# Designing a minibinder against an SCP domain-containing protein

The target was an SCP domain-containing protein from Rhodobacterales.

Target sequence: MTRIFLLAAAAAVTLSACAPSPLTTTEPRLGADGQPLPRVYNISRADESRILYRMLDSVNALRSQQRLASLELNSQLRAAAATHSRDMSVQNRPWAFGSDGSSPLDRVRNAGYTGEFLGQAISESFETELQTLEAWMDEPGPREIILDPQAREMGFAWLQEPGGKIWWTLVTGAPAGSGAQIAGL

Starting binder sequence: MTEEEFEKELDKLFKKLKKKLNKIGISFSPYPPDVDLSGKSKETKEKMEKELKKFFKDYLKLKKKLNQ

Structure prediction before any mutation:
């Protein structure tokens, strides 16, 4: 009986000592043209907090370089961003319109945000949050949203489809009466 | 209507929206599509919201024709 337990078989599994990678995306999938599909950035639930704070920290690093106030996360702006990432996926369109006809301002109000909505940046990609930020910074519209001197609060959310496509949404605002009419003249 | 006809008509709606937003000082980029409101007055934001809602109503009418 104990000889079967010599189990070098069981020990072989544990003694490979490294957790083997899941089999996931190591093998290339082929497109319709017979070429390998690109690797996709897969977001797990374990990654969500890290991605959120990595985006916040990166945005605030860029703002600090411009002598701008840091943004703080706001859960109502994040709820509006999450709603819109889902709406873009449902519509299969990277645009400002909700599937219910809502505007960005409507979504922020519907989430209960009492401050001033300032801007929304969106993206459709297979890439990381930091590559998405780089792309936003390369375009005048999204760059002005990220670097708005009046902004004080940020919401950031995404939805990843089973095929790996990611719908990213960043929303900015300023609390009512907080000094959004700033001293920053 | 065909998918090709739908896409042509939708492109016309985008061009109209872009012109209307530019007239009120709002930059609209169709790729990636975004709207920058930083520094805009409350009046300008309200005008923008009206134009977006008009566009979406026209889009829904157009989409209904595609589905018929």
């Amino acid at each position: 009986m104990t000889r079967i337990f010599l189990l070098a078989a069981a020990a072989a599994v544990t003694l490979s000592a490294c957790a083997p990678s899941p089999l996931t995306t190591t093998e290339p999938r082929l497109g319709a043209d017979g070429q390998p599909l690109p690797r996709v950035y897969n977001i797990s639930r374990a990654d969500e907090s890290r991605i959120l704070y990595r985006m916040l920290d990166s945005v605030n690093a860029l703002r600090s370089q411009q002598r701008l106030a840091s943004l703080e996360l706001n859960s109502q702006l994040r709820a509006a961003a999450a709603t819109h990432s889902r709406d873009m996926s449902v519509q299969n369109r990277p645009w400002a319109f909700g599937s219910d006809g809502s505007s960005p301002l409507d979504r922020v109000r519907n989430a209960g945000y009492t401050g001033e909505f300032l801007g929304q940046a969106i993206s459709e990609s297979f890439e990381t949050e930091l590559q998405t930020l780089e792309a936003w910074m390369d375009e005048p519209g999204p760059r002005e949203i990220i670097l708005d001197p009046q902004a004080r609060e940020m919401g950031f959310a995404w939805l990843q489809e089973p095929g790996g496509k990611i719908w990213w949404t960043l929303v900015t605002g300023a609390p009512a009466g907080s000094g959004a009419q700033i001293a920053g003249l | 209507m065909t998918e090709e006809e739908f896409e042509k008509e939708l492109d016309k709606l985008f061009k109209k929206l872009k012109k209307k937003l530019n007239k009120i000082g709002i930059s609209f980029s169709p790729y990636p599509p975004d709207v920058d409101l930083s520094g805009k007055s409350k009046e300008t934001k309200e005008k923008m919201e009206k134009e977006l809602k008009k566009f979406f109503k026209d889009y829904l009418k157009l989409k209904k024709k595609l589905n018929q």

All structures and effects on binding were computed with a model rather than measured.

## The binder's helices, from target R93 to E116

Step 1 made the mutation F55W in the binder's second helix, where F55 rested against target W95 and F97. Our model suggested that F55W hindered recognition of the target. The variant could not be placed reliably, perhaps because the larger indole did not fit beside the two target rings. F55 was kept.

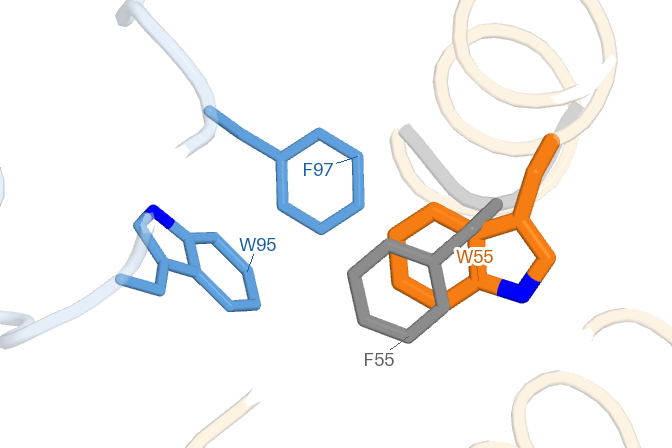
F55W beside target W95 and F97, with the old side chain in gray, the new one in orange and target residues in blue. Here and below, any dashes link polar atoms that lie close in one sampled model; only those that persist from model to model count as bonds in the text.

Step 2 combined F6N and Y59R. Binder F6, in the first helix, only grazed target R93, while Y59, in the second, lay against target W95. Predicted engagement of the target waned, and both mutations were dropped. No dependable binding geometry emerged. An arginine near target R93 may have been repelled, but either mutation could have been responsible.

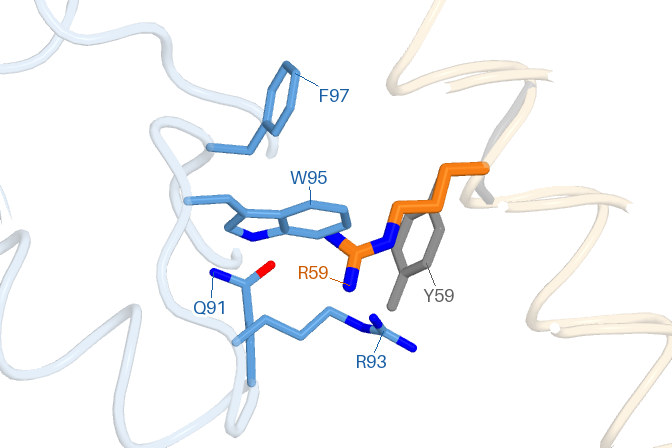
Y59R, overlaid on the earlier design's pose, near target Q91, R93, W95 and F97.

Step 3 introduced K45H and E49K in the second helix. Binder K45 formed a salt bridge with target E116; E49 hydrogen-bonded to target S103, touched L105 and sat near the like-charged D106. The variant was expected to bind less avidly than the best design so far, still the starting one. Its placement was uncertain. Losing the salt bridge or hydrogen bond may have outweighed any attraction between the new lysine and target D106.

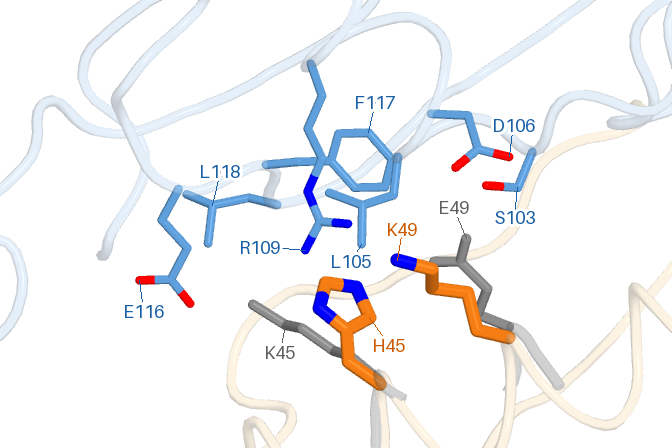
K45H and E49K, overlaid on the earlier pose, near target S103, L105, D106 and E116.

Step 4 paired E7Y with F56Y. Binder E7 made a salt bridge from the first helix to target R93, and F56 contacted target F97 and G101. Given these mutations, the model expected diminished binding, so neither was retained. No trustworthy complex was found. The lost charge and the cost of burying a hydroxyl at position 56 were both plausible causes.

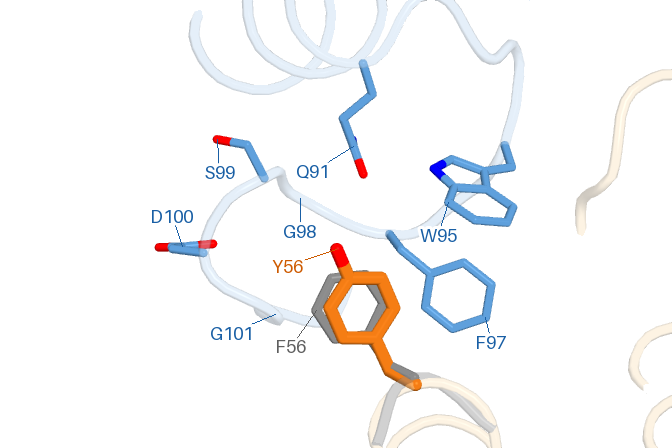
F56Y, overlaid on the earlier pose, beside target W95 and the loop from F97 to G101.

Step 5 applied F14W and Y59L to two binder rings, one from each helix, that touched target W95. Put simply, the pair was predicted to make the binder stick less tightly, and it was set aside. The new contacts could not be assigned, but enlarging one ring while removing the other may have spoiled the fit around the target's tryptophan.

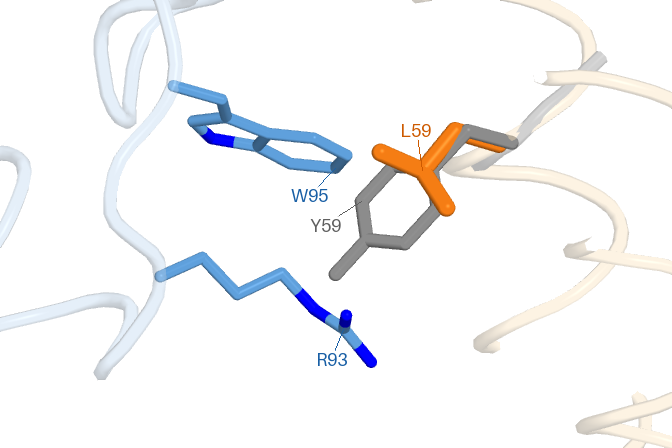
Y59L, overlaid on the earlier pose, near target R93 and W95.

## The target's charged residues and its F97 patch

Step 6 tested L10V and K45L. Binder L10, in the first helix, brushed target R93, and K45 paired with target E116. Our model suggested that the mutations hindered recognition, and they were discarded. The binder's position was unresolved. Leucine cannot form a salt bridge, a possible cost shared with K45H, although valine, a poorer helix former, may also have contributed.

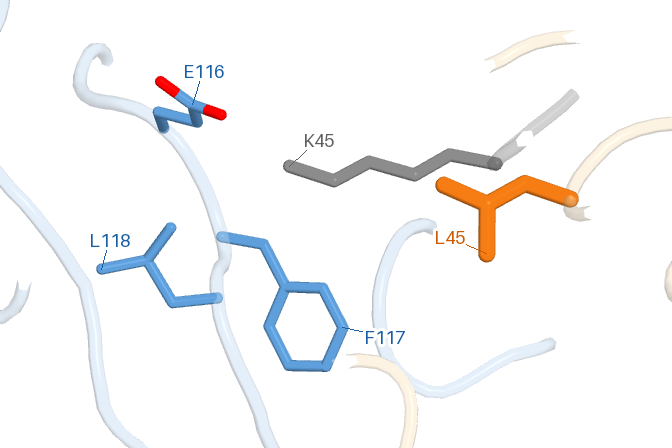
K45L near target E116, F117 and L118.

Step 7 replaced two binder glutamates through E7Q and E49H. The first had paired with target R93, and the second had contacted target S103 and L105 near D106. Modelled engagement waned, so both glutamates stayed. The variant had no reliable docking arrangement. As in step 3, removing a negative charge near target D106 apparently failed to offset whatever else was lost.

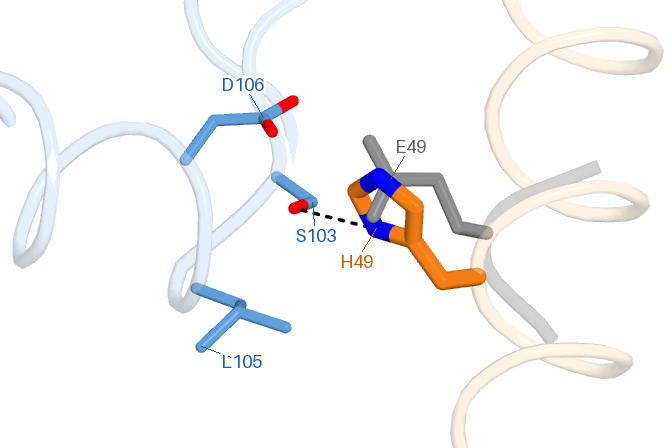
E49H near target S103, L105 and D106.

Step 8 made F6Q alone, at a binder position in only marginal contact with target R93. This binder was expected to bind less avidly than the best design so far and was not adopted. It could not be positioned with confidence, and the contacts did not explain the result. Since F6N also appeared in a disfavored variant, the ring may have supported the binder's own fold.

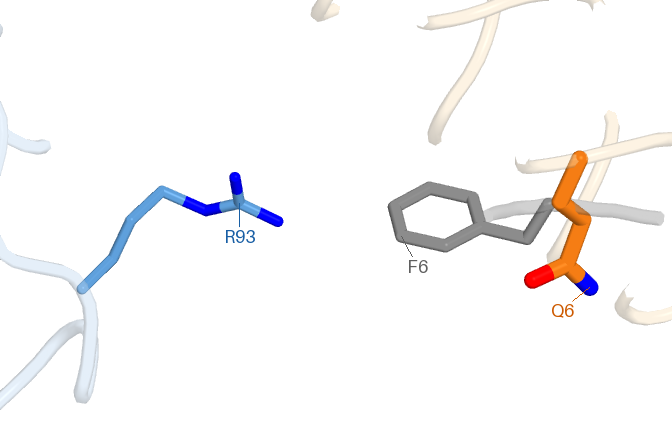
F6Q near target R93.

Step 9 exchanged two side chains in the second helix through L52F and F56L. Both original residues touched target F97, and F56 also met target G101. Given the exchange, the model expected diminished binding, leaving the starting design in place. No clear bound structure resulted. The composition was unchanged, which suggested that the location of the ring mattered as well as overall hydrophobicity.

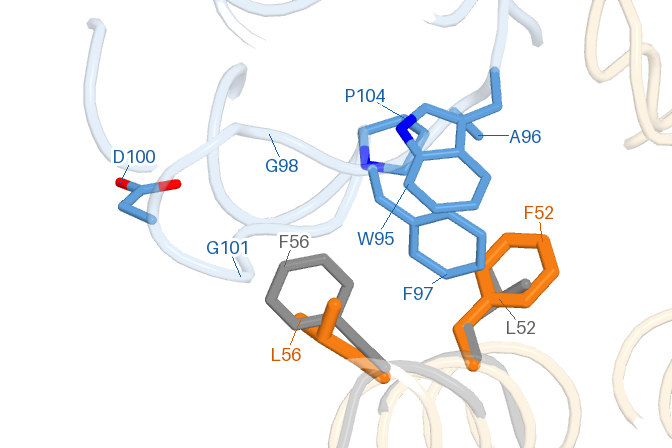
L52F and F56L, overlaid on the earlier pose, near target W95, F97, G101 and P104.

## The binder's second strand and polar helix contacts

Step 10 made D34W in the binder's second strand, where D34 touched target P142. Put simply, D34W was predicted to make the binder stick far more tightly, and the variant became the best design so far. W34 lay across G141, P142 and I145 of a target helix. Elsewhere, binder P33 gained contact with target I122, and binder K53 lost its salt bridge to target D106. The broad indole probably covered this largely nonpolar surface better than a short carboxylate could.

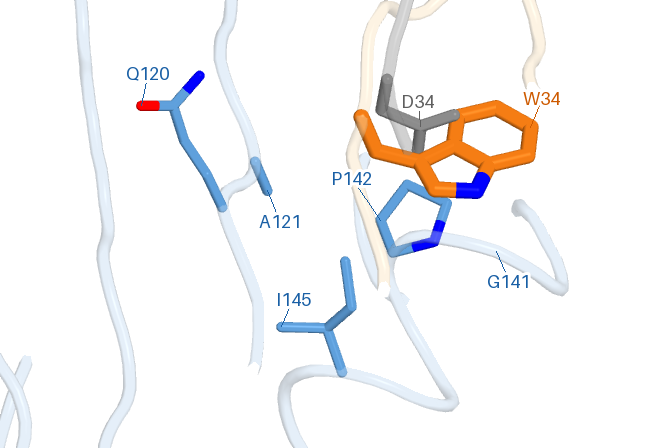
D34W near target Q120, A121, G141, P142 and I145.

Step 11 added E7M and E49K to the D34W design. Binder E7 paired with target R93, while E49 contacted target S103 and L105 close to D106. Our model suggested that the additions greatly hindered recognition, and they were dropped. The complex could not be modelled reliably. Every variant that altered either glutamate had fared worse, consistent with useful polar contacts, though neither had been changed alone.

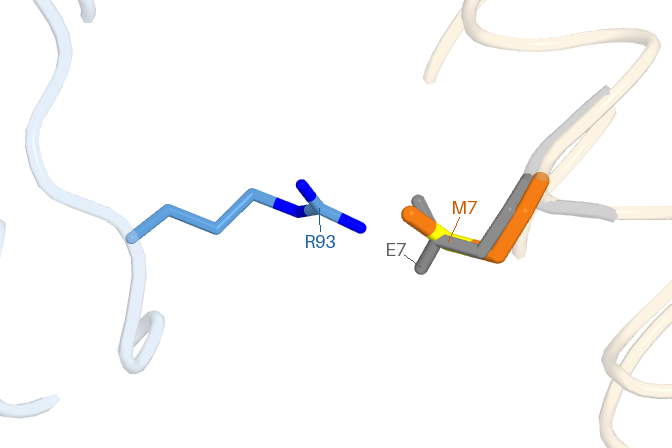
E7M, overlaid on the earlier pose, near target R93.

Step 12 made V35L in the strand, where binder V35 touched target P104 and shared a backbone hydrogen bond with target Q120. Predicted engagement persisted essentially unchanged, and V35 stayed. Leucine preserved both interactions, probably because the hydrogen bond required no particular side chain and either aliphatic residue could reach the proline.

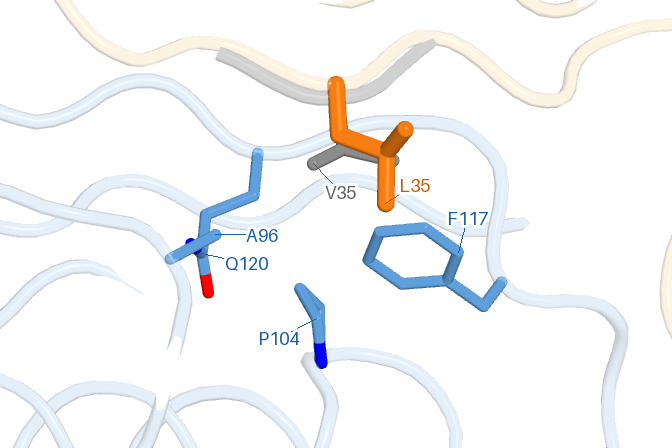
V35L near target A96, P104, F117 and Q120.

## The loops flanking the binder's strand

Step 13 combined S38Y and L52Y. Binder loop residue S38 made a backbone hydrogen bond with target L118 and another hydrogen bond to D148, while binder L52 leaned on target F97. The variant was expected to bind far less avidly than the best design so far, and was rejected.

Y38 contacted target D148, P149 and Q150 but lacked both hydrogen bonds. Y52 met target A96, F97, S103 and P104, and binder K53 regained its salt bridge to target D106. The added contacts may not have compensated for the lost hydrogen bonds or for crowding by either tyrosine.

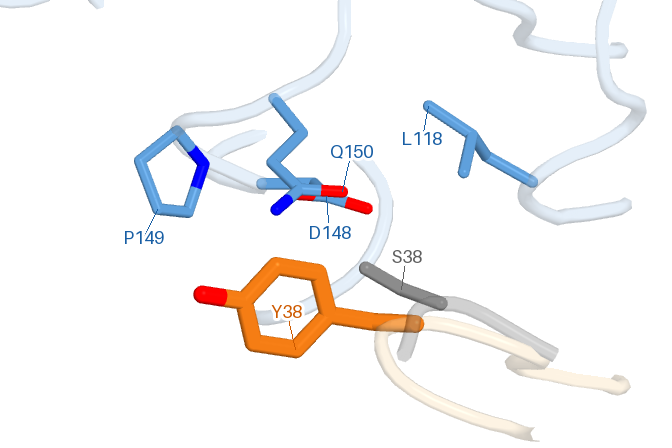
S38Y near target L118, D148, P149 and Q150.

Step 14 introduced P32M and P33E in the loop preceding the strand. Binder P32 only skimmed target I122 and E139, while P33 touched target P94, W95 and I122. Given these mutations, the model expected greatly improved binding, and both were carried forward with D34W.

M32 formed a backbone hydrogen bond with target A96 and nestled against A96 and F97, while E33 kept only the contact with target I122. Proline lacks a backbone NH and restricts the chain, so replacing the pair may have let the loop settle against the target. Their separate contributions remained unknown.

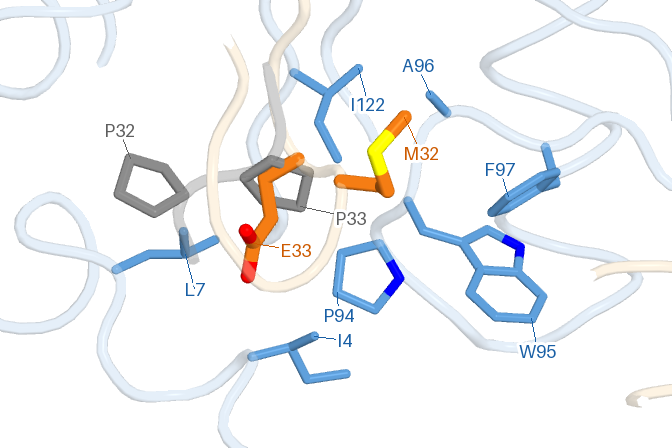
P32M and P33E near target P94, W95, A96, F97 and I122.

Step 15 tested M32S and W34E. Binder M32 held its contacts with target A96 and F97; W34 covered target G141, P142 and I145 and by now also hydrogen-bonded to E139. Put simply, the pair was predicted to make the binder stick far less tightly, and it was not kept.

S32 made no lasting target contact, and E34 touched target A121, P142 and I145. Binder E33 gained target P94 and W95, V35 gained target F117, and E49 lost target L105. Replacing two large hydrophobic side chains with polar ones probably left the target's nonpolar surfaces less well covered.

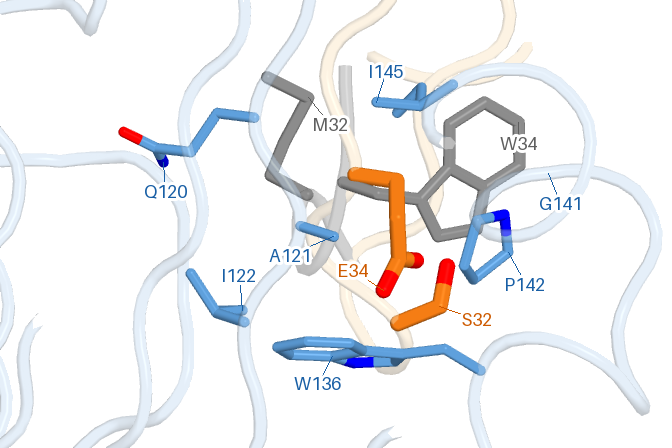
M32S and W34E near target A121, I122, G141, P142 and I145.

## The interface as a whole

The best design overall came from step 14 and carried P32M, P33E and D34W. It was predicted to bind far better than the starting design, with a confidently modelled interface.

Final binder sequence: MTEEEFEKELDKLFKKLKKKLNKIGISFSPYMEWVDLSGKSKETKEKMEKELKKFFKDYLKLKKKLNQ

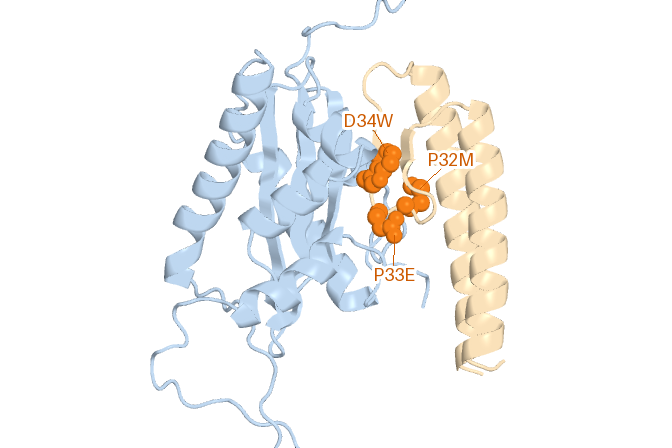
The final complex, with the target in pale blue, the binder in pale orange and the side chains that differ from the start as orange spheres.

The predictions favored a large aromatic residue at binder position 34, against target G141, P142 and I145, and methionine at 32 together with glutamate at 33 in place of prolines. Backbone hydrogen bonds tied binder positions 32, 35, 37 and 38 to target A96, Q120 and L118, and position 35 accepted valine or leucine.

On the binder's helices, they favored keeping F14, L52, F55, F56 and Y59 around target W95 and F97, lysine at 45 opposite target E116, and glutamate at 49 beside target S103, although most of this evidence came from paired mutations. The changes to avoid, by these predictions, were tryptophan at 55, polar replacements for F6, tyrosines at both 38 and 52, and smaller polar residues at both 32 and 34.